Q: What surface of the target, dTDP-4-dehydrorhamnose 3,5-epimerase from Shewanella, does this 63-residue minibinder cover?

Target: MKWINTQLKDVMIFSPRKFIDERGFFMETLRQNTFSDAFTQNNLDVPQLVQENQSRSINNVLRGLHFQQHFPQGKLIRVARGSIFDVAVDIRQGSTTYGQWIGQEISDENGYQMWIPAGFAHGFYVLSDIADVIYKCSQYYRPDDDQTIAWNDPVLNIQWPLKQHLAPLVSDKDNPMLNPKVISFGLKQ

Starting binder: MIHKIFLGVRVPAEDSNYYYILILVYDPETGEERYFASLYDLKTNELPSEKEITKEEYEKLKQ

This is the structural model for those sequences.
Amino acid sequence: MKWINTQLKDVMIFSPRKFIDERGFFMETLRQNTFSDAFTQNNLDVPQLVQENQSRSINNVLRGLHFQQHFPQGKLIRVARGSIFDVAVDIRQGSTTYGQWIGQEISDENGYQMWIPAGFAHGFYVLSDIADVIYKCSQYYRPDDDQTIAWNDPVLNIQWPLKQHLAPLVSDKDNPMLNPKVISFGLKQ
Amino acid sequence: MIHKIFLGVRVPAEDSNYYYILILVYDPETGEERYFASLYDLKTNELPSEKEITKEEYEKLKQ
């Protein structure tokens, strides 16, 4: 069980150990002591994971980019079935990595988990036929505080691995063509 | 399958009408890095095609 710092400040990847045999596999998905140590070793407060969510999405679905403005959430993302391209964008005012983003495949095959700190926006794109995404949050979901940044913002220029000549399937809430509340990330003043 | 790590950064260009949008793609299996740049036009909000650049060019622009 190994926690890896990334090039994007405070974003970490968890690489679990799978024990595989002819019947399938076993892996630990969360161990409190190694989780806590990953934060304290980086001089970070250990988040309390207070809510867990699950979604199932079909191929070509894109969700995001989501954040809570006044009650920001840290999120620990994993995929129980399938694969996604998982994205975190640093939107913390004053951060040395403000406006930078990282994207990586998370799947049932690689077993990776992505830690996305509070103050980041999060989204994902489904690569498999279905994806079962499970994530733990450090703050409760608050629908009146939930905000969306355009997934296709040209300044962020997130390199979603979209199917050639096919728009992703997005909810009305996440669609900048349909929802005027979707935020343009734009240029920082 | 997508196993590569993507890092995106935006940097003001010397001409104030433009921003560079920079992408680093890292392959953890081979250790290879590839670097890309696009020039975003603030007046038209158009993003021209991405061009692959050298590491030296990427680091100069990112500074």

A: It covers the target strand from Q100 to E105, with nearby Q7 and F85, the loop from P154 to Q159, and F185 and L187. The binder's first strand pairs with that target strand through backbone hydrogen bonds. All structures and binding effects here are computed, and confirming them would take experiments.

Q: With the start as the working design, what does I2K do?

A: The mutant comes out about level in the prediction. In the binder's opening loop, I2 rests against target E105, whereas lysine forms a salt bridge with target E109. Binder M1 also gains contacts with target F85, L127 and P161. These bring no clear net benefit, so I2 stays.

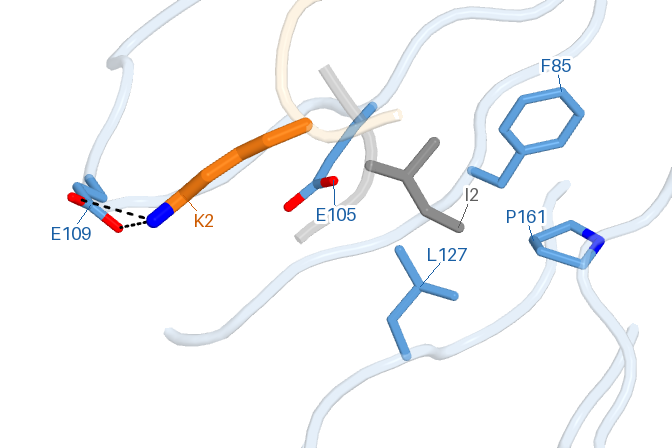
I2K is shown near target E105 and E109, with the old side chain gray, the new one orange and target residues blue. Dashes in these pictures mark polar contacts in a single prediction; only those that persist from model to model count as bonds in the text.

Q: What about F6N, in the first strand?

A: It is computed to be strongly unfavorable. Binder F6 lies against target F85 and W101 while its backbone hydrogen-bonds to G103. With asparagine, the binder cannot be placed reliably. A small polar amide is probably a poor partner for this aromatic patch.

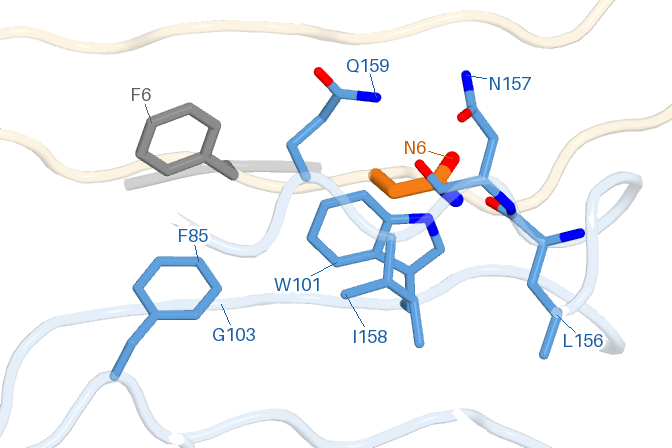
F6N is laid onto the working design's pose beside target F85, W101 and G103.

Q: How does E50I fare?

A: It comes out behind in the prediction. E50, in the binder's fourth strand, only grazes target Q159, and the mutant has no dependable binding geometry. So faint a contact does not explain the loss.

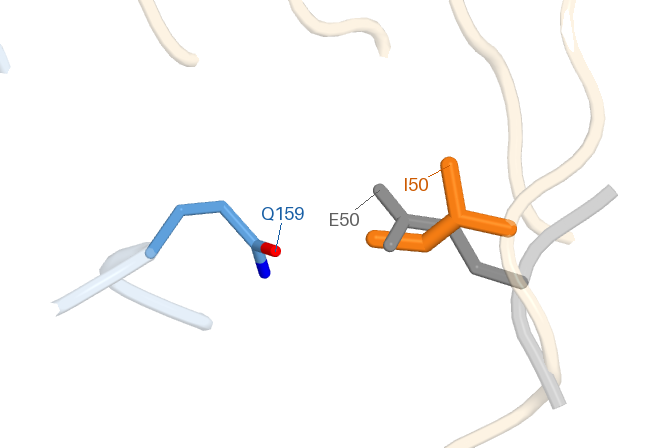
E50I is shown beside target Q159.

Q: And F6L?

A: This substitution is computed to be unfavorable, though less so than F6N, and the binder's placement is again uncertain. Leucine keeps the hydrophobic character but lacks the ring, suggesting that target F85 and W101 prefer a broad aromatic partner.

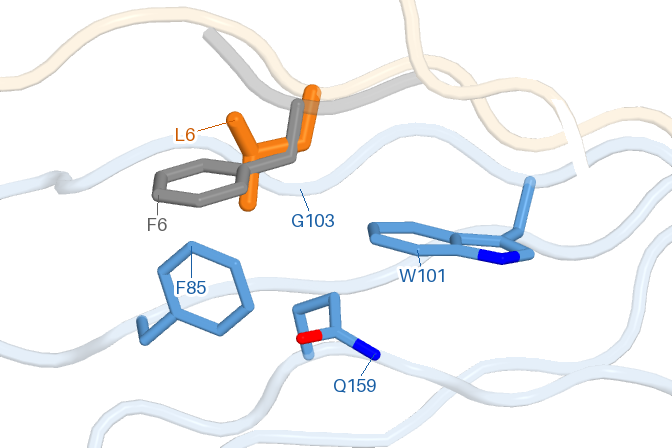
F6L is shown with target F85, W101 and G103.

Q: What happens with E50N?

A: The mutant falls behind in the prediction. Glutamate's marginal contact with target Q159 gives way to an unreliable pose. Both replacements at this position remove a negative charge, so that charge may matter, although the contacts do not show why.

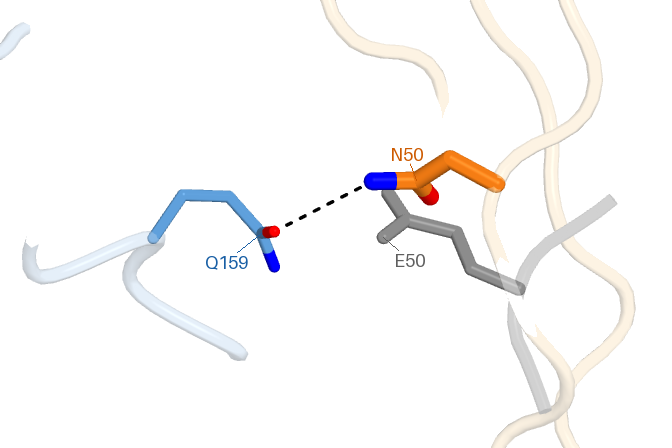
E50N is shown next to target Q159.

Q: What does I2E+R10N do?

A: It comes out far ahead in the prediction and becomes the working design. Binder E2 keeps the contact with target E105 and adds a backbone hydrogen bond to N110. In the first strand, R10 reaches target V155, F185 and L187, while the shorter N10 touches only V155. Binder L7 gains target I102, and binder I21 loses V155. The new hydrogen bond or the more negative charge may help, but neither substitution is tested alone, so neither can take the credit.

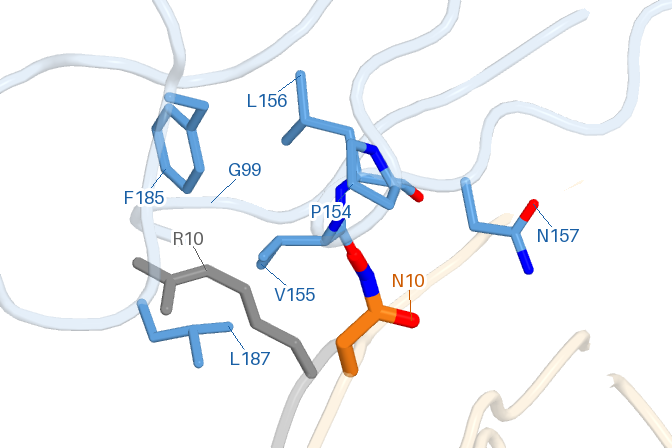
R10N is shown near target V155, F185 and L187.

Q: How about P28I?

A: It is computed to be favorable and is carried forward. P28, in a binder loop, has no consistent target contact, whereas isoleucine settles against target Y112, plausibly giving that ring a useful hydrophobic partner. Binder M1 gains target E105. The backbone hydrogen bond to target Q104 shifts from binder H3 to E2, and binder I5 loses its contact with Q104.

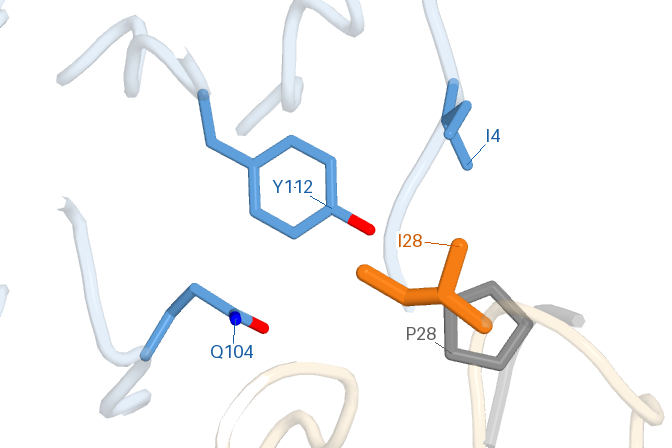
P28I is shown with target I4, Q104 and Y112.

Q: And S16P?

A: The prediction is essentially unchanged. Neither serine nor proline makes a lasting target contact from this binder loop, and the working design keeps S16.

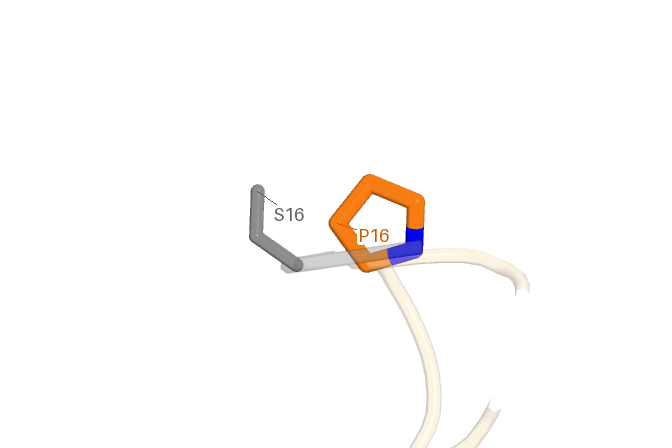
S16P is shown with no target residue close enough to draw.

Q: What is the effect of I23E?

A: It is computed to be unfavorable. I23, in the binder's second strand, sits against target W101 and Q159, and glutamate hardly engages either. The likely cost is trading nonpolar contact with the tryptophan for a charge that prefers water.

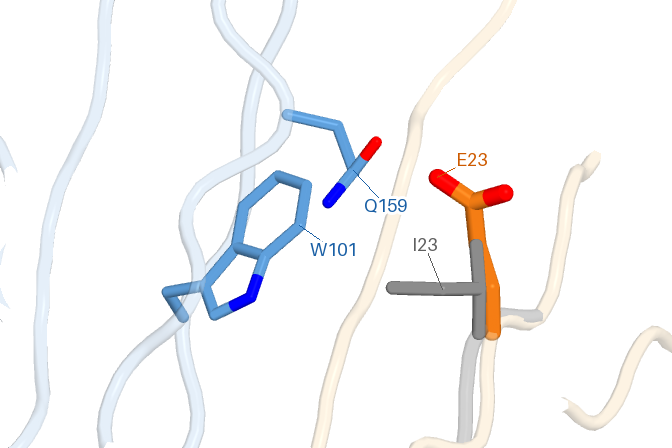
I23E is shown beside target W101 and Q159.

Q: Where does L42I land?

A: About even in the prediction, so it is not adopted. Binder loop residue L42 leans on target L187, while isoleucine only brushes Q189. The L187 contact seems to contribute little.

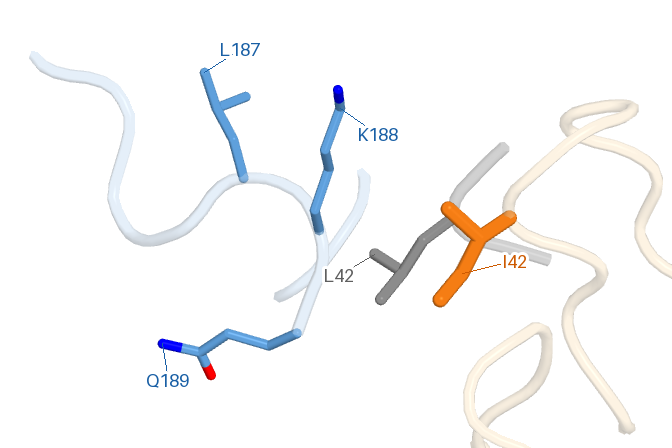
L42I is shown near target L187, K188 and Q189.

Q: What about N10I?

A: It is computed to be neutral, and N10 stays. Asparagine touches target V155, and isoleucine extends this to L156 and L187. More hydrophobic contact evidently does not guarantee stronger predicted binding.

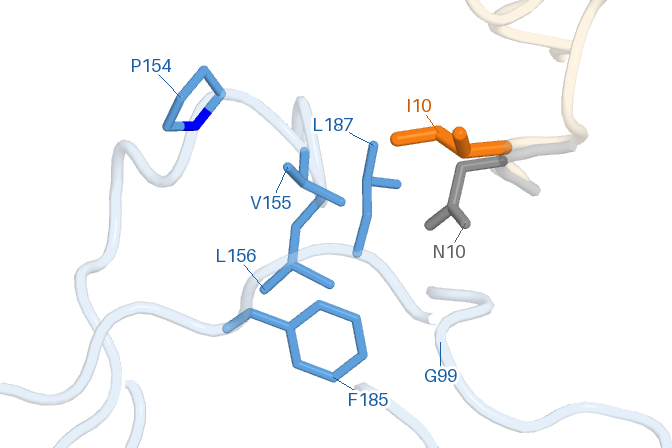
N10I is shown with target V155, L156 and L187.

Q: How does G8L do?

A: This mutant comes out far behind in the prediction. Binder G8, in the first strand, shares a backbone hydrogen bond with target W101. Leucine keeps that bond and adds contact with W101, but binder I23 loses target W101 and Q159, and binder Y40 loses target P154. The added bulk probably pushes the neighboring binder strands away from the target.

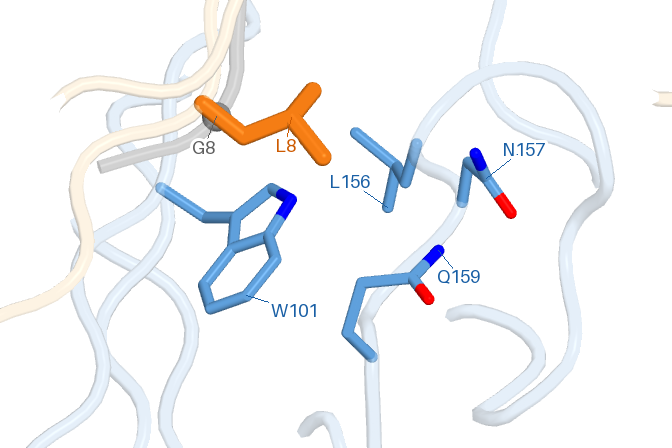
G8L is shown near target W101 and Q159.

Q: And S38L, in the third strand?

A: It is computed to be favorable and joins the working design. Serine has no stable target contact, while leucine reaches target Q159. Binder Y19 gains a hydrogen bond to target N157, and binder Y40 trades target P154 for contact with N157 and a hydrogen bond to Q159. Binder I23 loses Q159. The larger side chain appears to reseat this target loop against the binder's sheet.

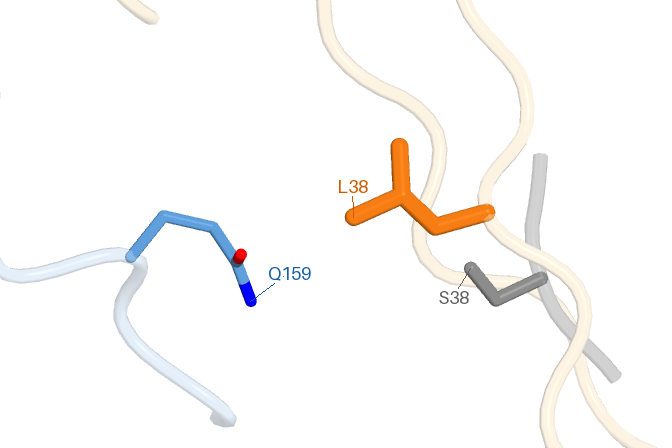
S38L is shown beside target Q159.

Q: What does P48V do?

A: It comes out ahead in the prediction and is kept. Neither residue holds a target contact, and binder N10 stops packing against target V155, so the contacts do not explain the gain. Position 48 lies in the binder's fourth strand, where valine may support the sheet better than proline.

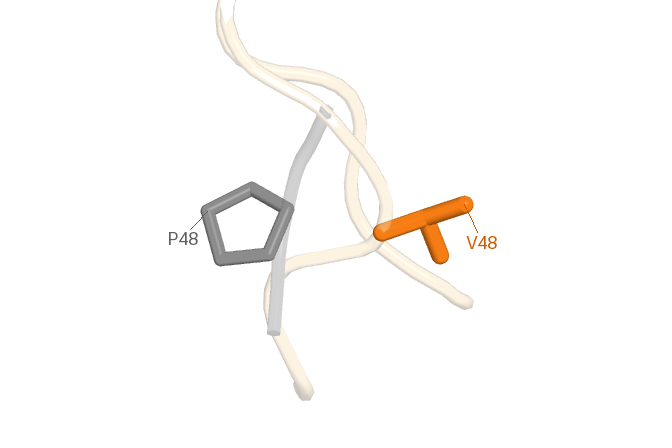
P48V is shown with no target residue within drawing range.

Q: What about I21P?

A: It is computed to be highly unfavorable. Both residues touch target N157 from the binder's second strand, but binder Y19 loses its hydrogen bond to N157. Binder F6, N10 and L24 gain contacts with target W101, V155 and Q7, respectively, without making up the difference. Proline lacks a backbone amide hydrogen and probably distorts the strand.

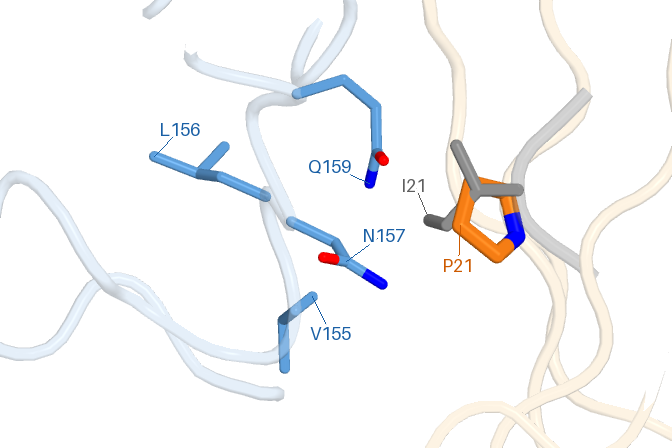
I21P is shown near target V155, L156, N157 and Q159.

Q: Which design is best overall?

A: The one carrying I2E+R10N+P28I+S38L+P48V. It comes out far ahead of the start in the prediction, with a confidently modelled interface.

Final binder: MEHKIFLGVNVPAEDSNYYYILILVYDIETGEERYFALLYDLKTNELVSEKEITKEEYEKLKQ

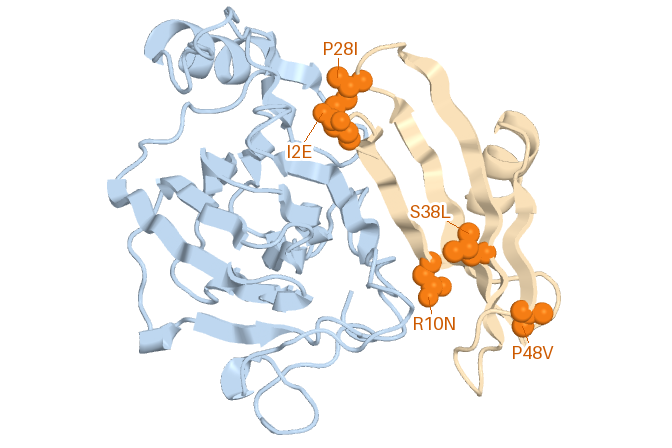
The whole final complex is shown with the target pale blue, the binder pale orange and side chains that differ from the start as orange spheres.

Q: What does this target want from a binder?

A: The predictions favor a paired strand, with binder F6 and G8 hydrogen-bonded to the backbone of target G103 and W101. They favor an aromatic ring at position 6, near target F85, and glycine at 8, apparently to leave room for W101. Nonpolar binder I5, L7 and V9 add contacts along this strand.

Around it, they favor hydrophobic side chains at binder positions 23, 28 and 38, facing target W101, Y112 and Q159, respectively. Binder Y19 and Y40 supply hydrogen bonds to target N157 and Q159. Binder E2 and N10 are favored as a pair, and in the final model N10 hydrogen-bonds to the backbone of target V155.

On the binder, the predictions argue against losing the ring at 6, adding bulk at 8, putting glutamate at 23, having proline at strand positions 21 or 48, and replacing E50 with isoleucine or asparagine.